# Mutating a minibinder against HpaR

The target is HpaR, the homoprotocatechuate degradation operon regulator from Gammaproteobacteria.

Target sequence: MLKPRPSLTLTLLQAREAAMGFFRPLLNEHGLTEQQWRIIRILWQRGEMESHQLAKQACILKPSMTGVLSRMERDGYVQRWKTPKDQRRVYVSLTDRGRACFESMATGMETNYQRIQEQFGEEKLKTLIALLEELKQVRPGSEDDDEERLVYPDRDDS

Starting binder: MSPEDRLIFALQQLGYAQEEHAHALRQQAEAGPGDEEINKDVRDTKKEVEQAEKDVRKAQAAL

In silico complex, binder last:
């Protein structure tokens, strides 16, 4: 009897959940959702960004992004603005409070990383990260598989 | 993307929506009744949870 190969996507989900077990308590302590933290981290690293680009890099669906940003702006973590030149584009940047939030969490985030590293192994973790960076660049191919990728990551309206 | 992968994705989106809704509920409890912006957030995030639940059911039906 042949065994089916392990599901790549299920394995990645399970590994992600294991890692998030180390970080979620810190996020909860600071009253942040995971999506909010992704936005703070990316803006801290990259500076101001157009909102659709930010959603793509944060892996947040566009319908969800508007609400998440609105709540973060009310809480004082981000600010949104439009240029006079193009009123259709919304730009996002961290406030001073958003920067302070990232900085206040940095030690705890490093501690959690070290806890993972101690259980998993430093060299194994480095190798895993490098392989994941390579995996992120794999595409479905030039055959019409682009439609499957474009359709599913965006929420299906049917 | 396989039907199984679509289900996994839908379940992840449900989890995010639930987290946002829980956050809005905590803010509502802290602000007390009558903060209409927070009350709107609670309603909006609840609708997002409901949509994500529909997406999960759709993905399950496609298996």
């Amino acid at each position: 009897m042949l065994k089916p190969r392990p599901s790549l996507t299920l394995t990645l989900l399970q590994a992600r959940e294991a890692a998030m077990g180390f970080f979620r308590p810190l996020l909860n302590e600071h009253g942040l959702t995971e999506q909010q933290w992704r936005i703070i981290r990316i803006l801290w690293q990259r500076g101001e960004m157009e909102s659709h680009q930010l959603a793509k890099q944060a892996c947040i669906l566009k319908p969800s992004m508007t609400g998440v940003l609105s709540r973060m702006e009310r809480d004082g973590y981000v600010q949104r603005w439009k240029t006079p030149k193009d009123q259709r584009r919304v730009y996002v940047s961290l406030t001073d409070r958003g920067r302070a939030c990232f900085e206040s969490m940095a030690t705890g985030m490093e501690t959690n990383y070290q806890r993972i590293q101690e259980q998993f192994g430093e060299e194994k973790l480095k190798t895993l990260i490098a392989l994941l960076e390579e995996l992120k660049q794999v595409r479905p191919g030039s055959e019409d598989d682009d439609e499957e990728r474009l359709v599913y990551p965006d929420r299906d309206d049917s | 993307m396989s039907p199984e992968d679509r289900l996994i994705f839908a379940l992840q989106q449900l989890g995010y929506a639930q987290e946002e809704h829980a956050h809005a509920l905590r803010q509502q409890a802290e602000a007390g009744p009558g903060d209409e912006e927070i009350n709107k957030d609670v309603r909006d995030t609840k609708k997002e949870v409901e949509q994500a639940e529909k997406d999960v059911r759709k993905a399950q039906a496609a298996l």

All structures and binding outcomes here were computed, and none was measured in an experiment.

## The first helix, near the target's Leu61 and Thr33

The first variant changed the binder's Gln13 to Tyr, and predicted binding stayed about the same. Gln13 had rested against the target's Leu61. The larger ring kept that contact, reached the target's Tyr152 and made a hydrogen bond to the backbone of its Cys59. However, the binder's Phe9 lost touch with Leu61, so the new contacts may have been offset. The starting design remained the current lead.

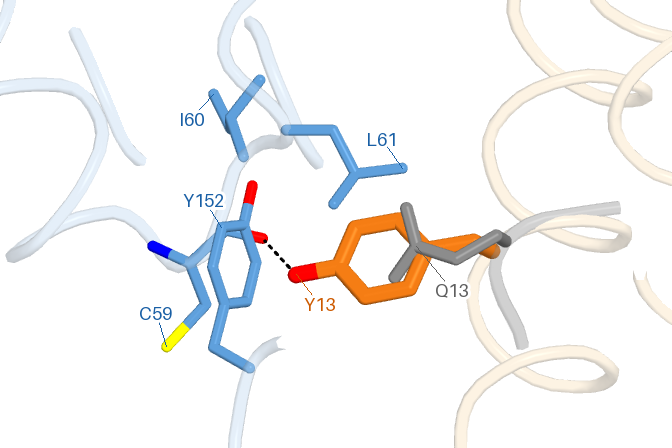
Gln13 to Tyr near the target's Cys59, Leu61 and Tyr152, with the old side chain gray, the new one orange and target residues blue. Here and below, any dashes link polar atoms that lie close in one sampled model; the description keeps to bonds found in a majority of the models.

Changing His23 to Asn, farther along the first helix, gave a predicted gain. Both side chains lay against the target's Thr33, but Asn also formed a hydrogen bond with the backbone of Gly31 in the same loop. A short amide is well suited to pairing with exposed backbone, which may explain the gain. Elsewhere, the binder's Glu19 settled against the target's Glu34, and the binder's Tyr16 lost its hydrogen bond to the target's Arg16. This variant became the current lead.

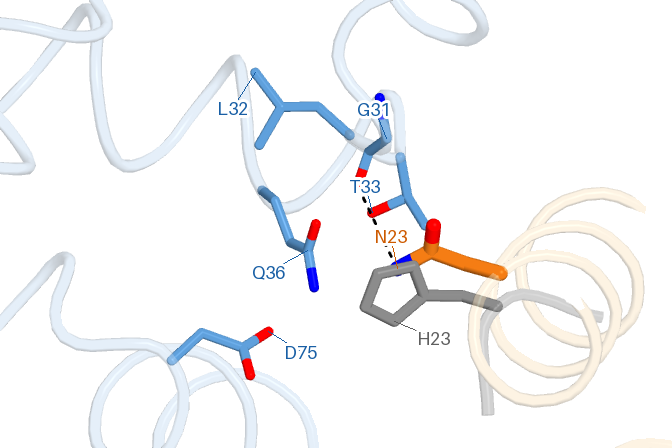
His23 to Asn beside the target's Gly31, Leu32 and Thr33.

## The middle of the first helix, facing the target's Gln35

With Tyr16 changed to Gln, the binder was predicted to bind worse. The ring had lain against the target's Arg16, Gln35 and Arg38, with a hydrogen bond to Arg38. Gln kept only the contact with Gln35. The long arginine side chains offer a surface for nonpolar groups to lean on, and a flexible, polar amide was probably a poor substitute for the ring. The mutation was dropped.

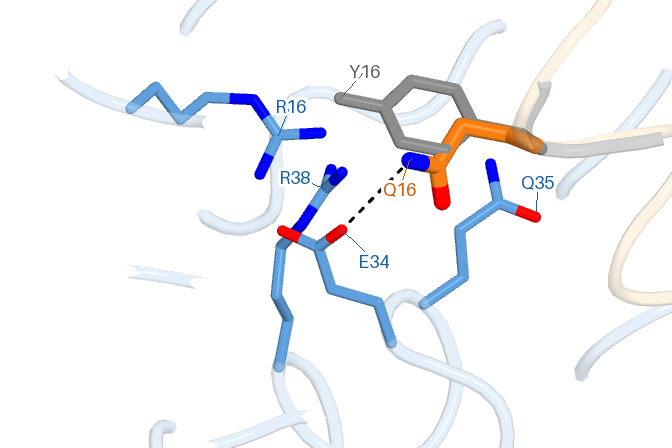
Tyr16 to Gln among the target's Arg16, Gln35 and Arg38.

Tyr16 to His, Glu19 to Leu and, on the second helix, Glu48 to Asp together produced a large predicted loss. The variant could not be placed reliably on the target, so its contacts were unknown. In the current lead, Glu19 had touched the target's Thr33 and hydrogen-bonded to the backbone of its Glu34, something a Leu side chain cannot do. Glu48 had only grazed the target's Arg71. The loss could not be assigned to any single mutation.

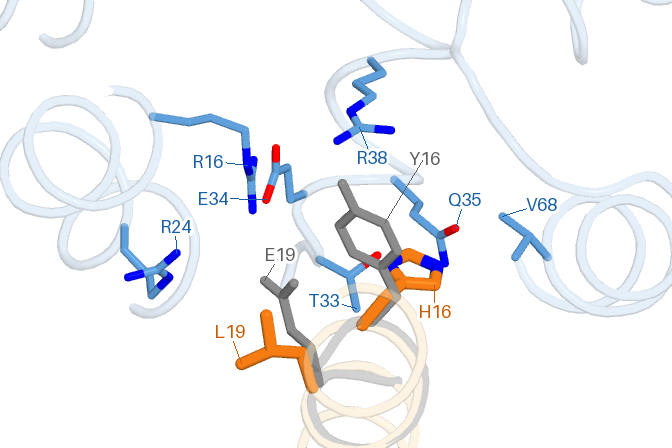
Tyr16 to His and Glu19 to Leu, laid onto the earlier design's pose near the target's Thr33, Glu34, Gln35 and Arg38.

A variant pairing Glu20 to Ala with Gln27 to Tyr was predicted to bind far worse, and it had no dependable binding position. Glu20 had made hydrogen bonds to the target's Thr33 and Gln35 and a salt bridge with its Arg71. Gln27 had been hydrogen-bonded to the target's Asp75. Both mutations disturbed polar links, and this variant could not tell their effects apart.

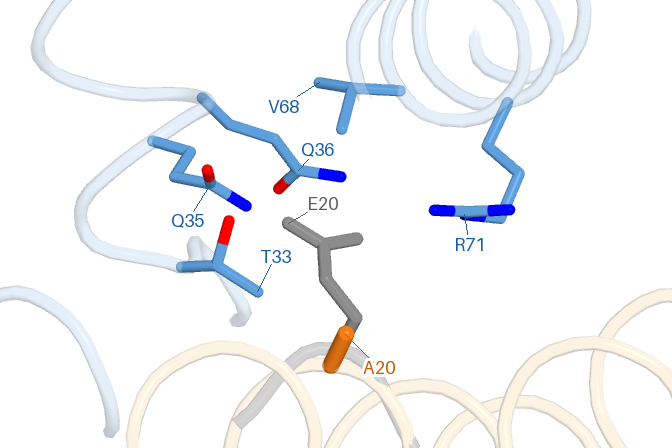
Glu20 to Ala, laid onto the earlier design's pose near the target's Thr33, Gln35 and Arg71.

Glu20 to Ala was then tried alone, and the predicted loss was large. Ala merely brushed the target's Thr33 and Arg71, with the hydrogen bonds and salt bridge gone. The binder's Asp41 picked up a salt bridge to Arg71, but evidently did not compensate. Glu20 appeared to be an anchor, with one carboxylate satisfying both neutral and charged partners, and it stayed in the current lead.

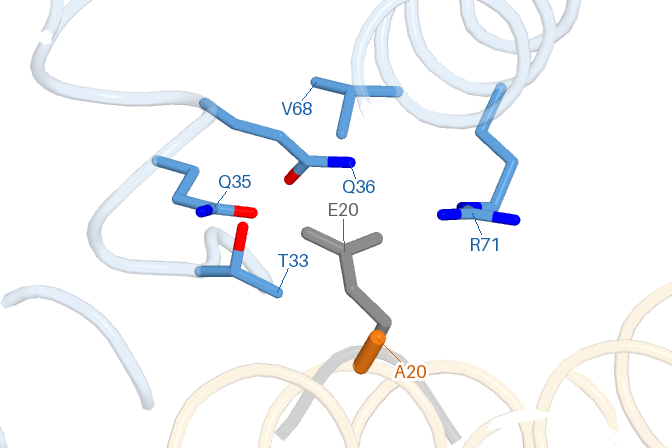
Glu20 to Ala beside the target's Thr33, Gln35 and Arg71.

Tyr16 to Phe left predicted binding essentially unchanged. Without the hydroxyl, the ring lost its hydrogen bond and contact with the target's Arg38, but still lay against the target's Arg16 and Gln35. Set beside the Gln result, this suggested that nonpolar bulk mattered more here than the hydrogen bond. The current lead kept Tyr.

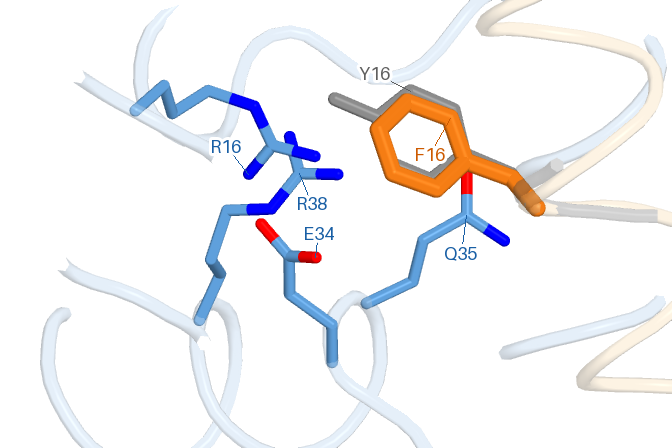
Tyr16 to Phe among the target's Arg16, Gln35 and Arg38.

Combining Gln13 to Ile, Tyr16 to Gln and Glu48 to Gln brought a large predicted loss. No trustworthy complex emerged to show what became of the contacts around the target's Leu61, Gln35 and Arg71. Gln at binder position 16 had already been unfavorable alone. The deeper loss suggested that at least one of the other mutations added to it.

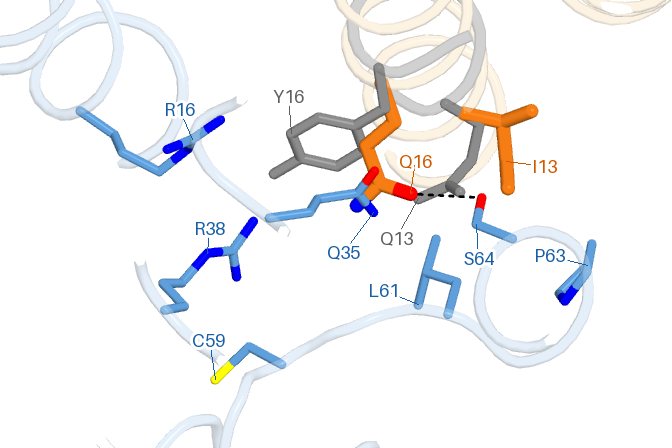
Tyr16 to Gln and Gln13 to Ile, with the target's Arg16, Gln35, Arg38 and Leu61.

## The binder's N-terminal end, facing the target's Leu10 and Leu13

Ile8 to Met made no real difference to predicted binding. Ile had nestled against the target's Thr9, Leu10 and Leu13. Met retained the leucines but not Thr9, and the binder's Gln12 slipped away from Leu13. This greasy patch seemed to tolerate nonpolar side chains of different shapes, and the mutation was not kept.

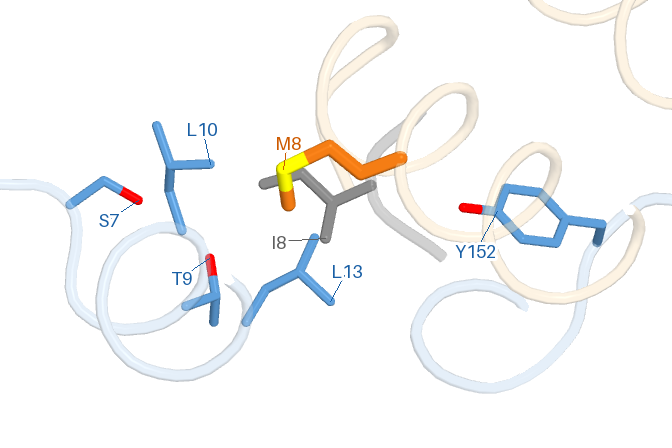
Ile8 to Met against the target's Thr9, Leu10 and Leu13.

## The second helix and the target's Arg71 and Arg74

Glu37 to Gln with Asp55 to Ser was predicted to bind about as well as the current lead. Gln37 leaned on the target's Arg74 just as Glu had, and position 55 had no lasting target contact in either form. Neither acid had been in a salt bridge, which may be why their charges seemed dispensable. Neither mutation was retained.

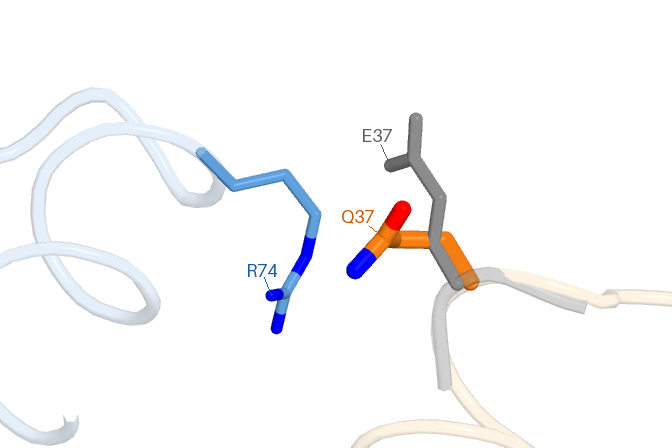
Glu37 to Gln next to the target's Arg74.

For Glu48 to Ala, the outcome was a predicted loss. Glu had only skimmed the target's Arg71, and Ala made no persistent contact. Far away, the binder's Ile8 lost touch with the target's Thr9. These small changes did not really explain the result, although longer-range attraction between the acid and Arg71 might have contributed. Glu48 stayed.

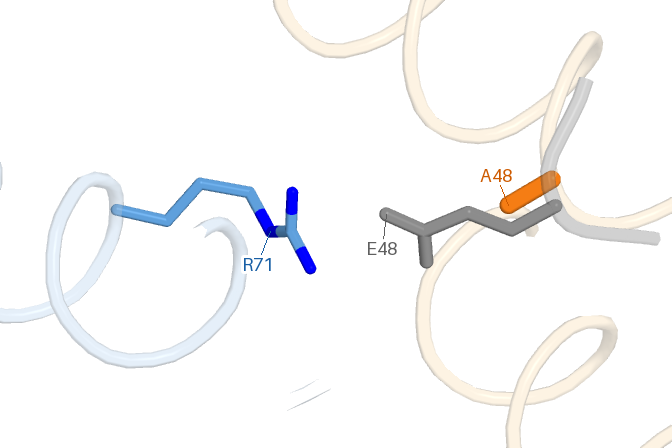
Glu48 to Ala near the target's Arg71.

Ala24 to Val on the first helix, together with Glu37 to Ala on the second, yielded a predicted gain. Val24 came just within reach of the target's Arg71, where Ala had made no regular contact. Position 37 went from resting on the target's Arg74 to grazing it. Such faint contacts offered no clear explanation, and neither mutation could be credited alone. Both were carried into the current lead.

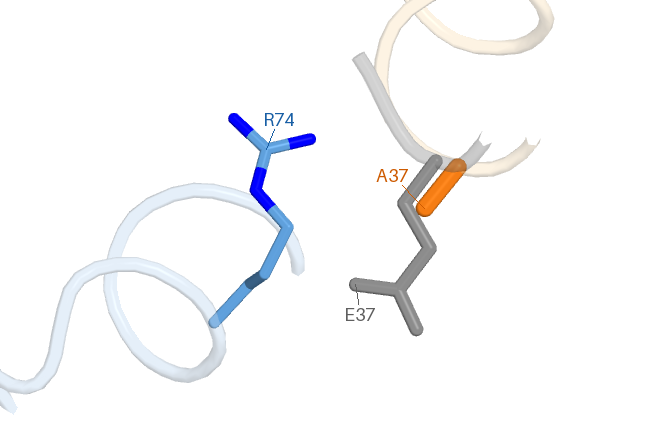
Glu37 to Ala next to the target's Arg74.

## Across both helices

The variant with Ile8 to Val, Tyr16 to Leu and Asp41 to Ser was predicted to bind better. Val8 touched the target's Thr9 as well as Leu10 and Leu13, whereas Ile in the current lead reached only the leucines. Leu16 stayed against the target's Gln35 but gave up the hydrogen bonds that Tyr had been making there to the target's Arg16 and Arg38. Ser41 remained against the target's Arg71 and replaced a salt bridge to Arg74 with a hydrogen bond.

Leu16 had the same contact partner as the unfavorable Gln16, so its nonpolar character may have been the difference, although the other mutations could have masked a cost. All three entered the current lead.

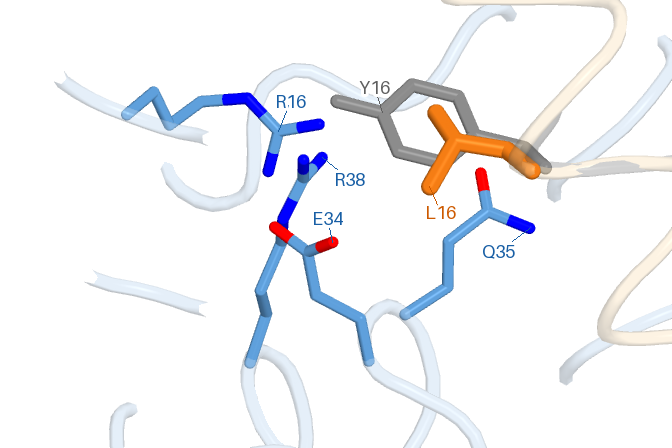
Tyr16 to Leu among the target's Arg16, Gln35 and Arg38.

## Along the first helix

Asp5 to Tyr, Gln12 to Asn and Glu20 to Ser gave a large predicted loss, leaving the binder's placement uncertain. Asp5 had been hydrogen-bonded to the target's Thr9, and Gln12 had lain against its Leu13. Ser is uncharged and much shorter than Glu, so it could not reproduce the salt bridge to the target's Arg71. Given the Ala result, position 20 was a likely contributor.

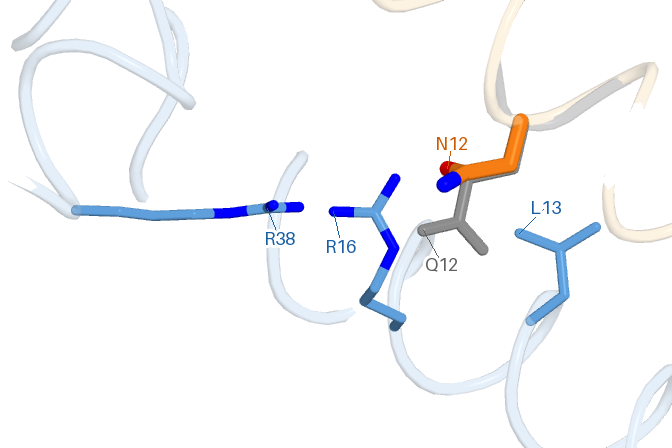
Gln12 to Asn, laid onto the earlier design's pose near the target's Leu13, Arg16 and Arg38.

With Met1 to Phe, Glu20 to Leu and Gln27 to Asn, the binder was predicted to bind far worse. No reliable arrangement on the target was found. Met1, just ahead of the helix, had made no sustained contact, while Gln27 had hydrogen-bonded to the target's Arg74 and Asp75. Shortening it may have hurt, but losing Glu20 was again a plausible cause, since Leu offers bulk without any polar group.

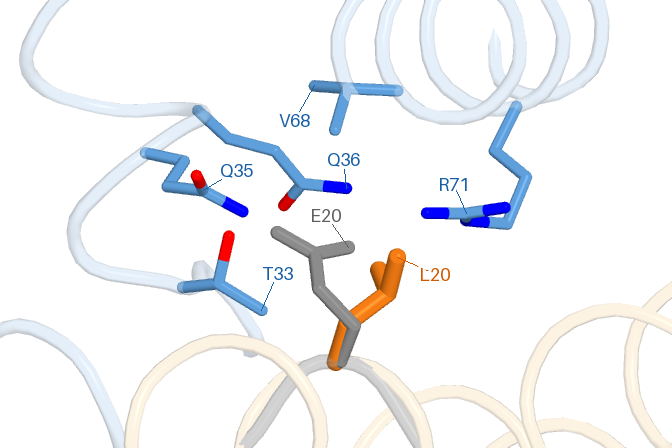
Glu20 to Leu, laid onto the earlier design's pose near the target's Thr33, Gln35 and Arg71.

Leu16 to Lys plus Glu19 to Phe led to a large predicted loss, and the modelled complex was too uncertain to read. Lys would bring a positive charge near the target's Arg16 and Arg38. Phe would remove the like-charge pairing with the target's Glu34, but also the hydrogen bond to that residue's backbone. Either mutation could have been responsible.

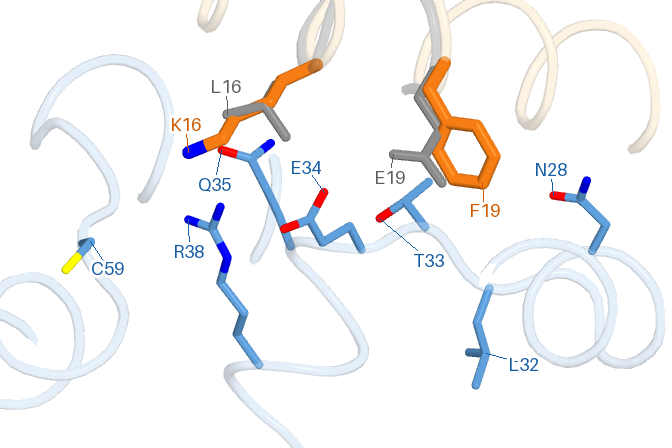
Glu19 to Phe and Leu16 to Lys, laid onto the earlier design's pose near the target's Thr33, Glu34, Gln35 and Arg38.

A variant carrying Phe9 to Gln, Val24 to Ile and Arg26 to Lys was predicted to bind much worse. Phe9 had sat against the target's Leu61 and Pro153, whereas Gln held no stable contact. Ile24 lightly touched the target's Arg74 in addition to Arg71, and position 26 stayed out of the interface. Losing the ring from a nonpolar patch was the likeliest cause, though it was not tested alone.

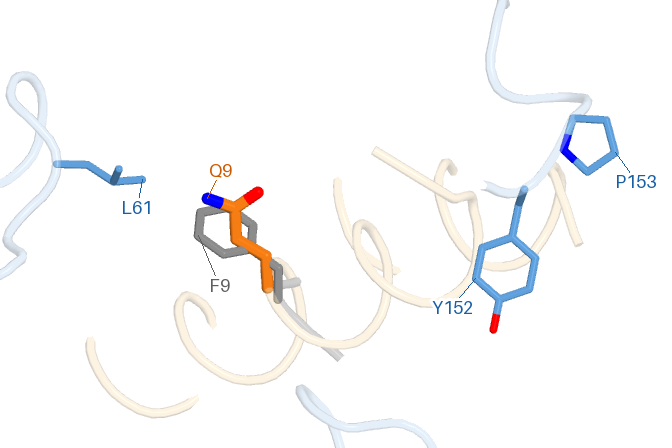
Phe9 to Gln near the target's Leu61, Tyr152 and Pro153.

Leu16 to Thr by itself caused a large predicted loss. Thr still touched the target's Gln35, but the binder's Glu20 lost its hydrogen bond to that residue. The binder's Glu19 and Asp5 also sat less closely against the target's Glu34 and Thr9, respectively. Thr is smaller, more polar and less favorable in a helix than Leu, and may have unsettled its neighbors. The current lead kept Leu.

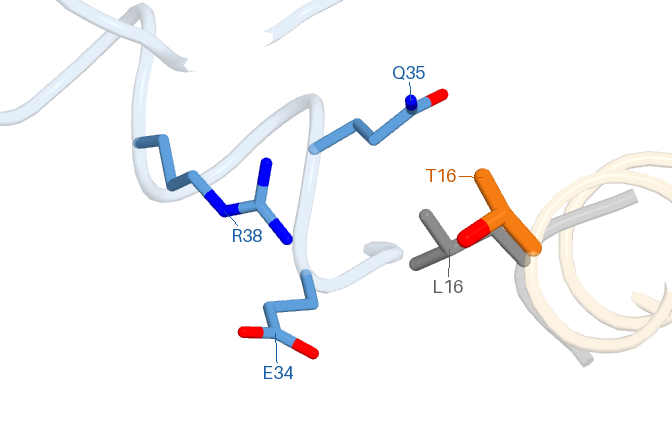
Leu16 to Thr beside the target's Glu34, Gln35 and Arg38.

## The whole interface

The best design carried Ile8 to Val, Tyr16 to Leu, His23 to Asn, Ala24 to Val, Glu37 to Ala and Asp41 to Ser. It was predicted to bind far better than the starting binder, with a confidently modelled interface.

Final binder: MSPEDRLVFALQQLGLAQEEHANVLRQQAEAGPGDEAINKSVRDTKKEVEQAEKDVRKAQAAL

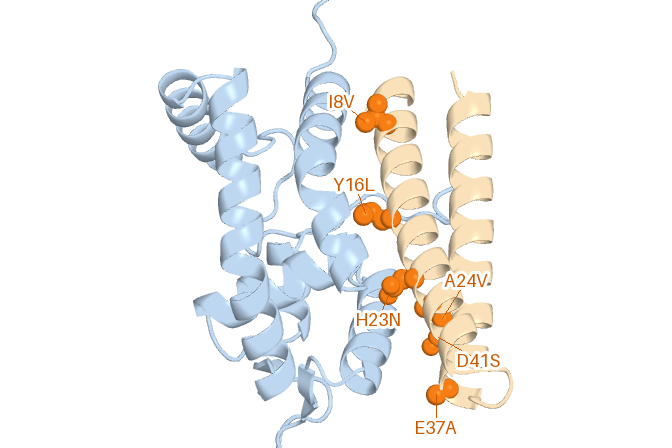
The final complex, with the target pale blue, the binder pale orange and the side chains that differ from the start as orange spheres.

The predictions favored a polar center built on the binder's Glu20, linking the target's Thr33, Gln35 and Arg71. Every variant that replaced it suffered a large predicted loss. Nearby, they favored Asn23, whose amide reached the backbone of the target's Gly31. The binder's Glu19 and Gln27 supplied further hydrogen bonds, although neither was mutated alone.

Binder position 16 did best with a sizeable, mostly nonpolar side chain against the target's Gln35: Tyr, Phe or, in combination with other mutations, Leu. Position 8 accepted Ile, Met or Val against the target's Leu10 and Leu13, and the ring of the binder's Phe9 appeared worth keeping against the target's Leu61 and Pro153. On the second helix, Ser41 and Thr45 met the target's Arg71, and the design did without acids at positions 37 and 41.

The predictions argued against removing the binder's Glu20, putting Gln or Thr at position 16, and trimming Glu48 to Ala. Less certainly, they also disfavored a positive charge at position 16, a polar residue at position 9 and a nonpolar one at position 19.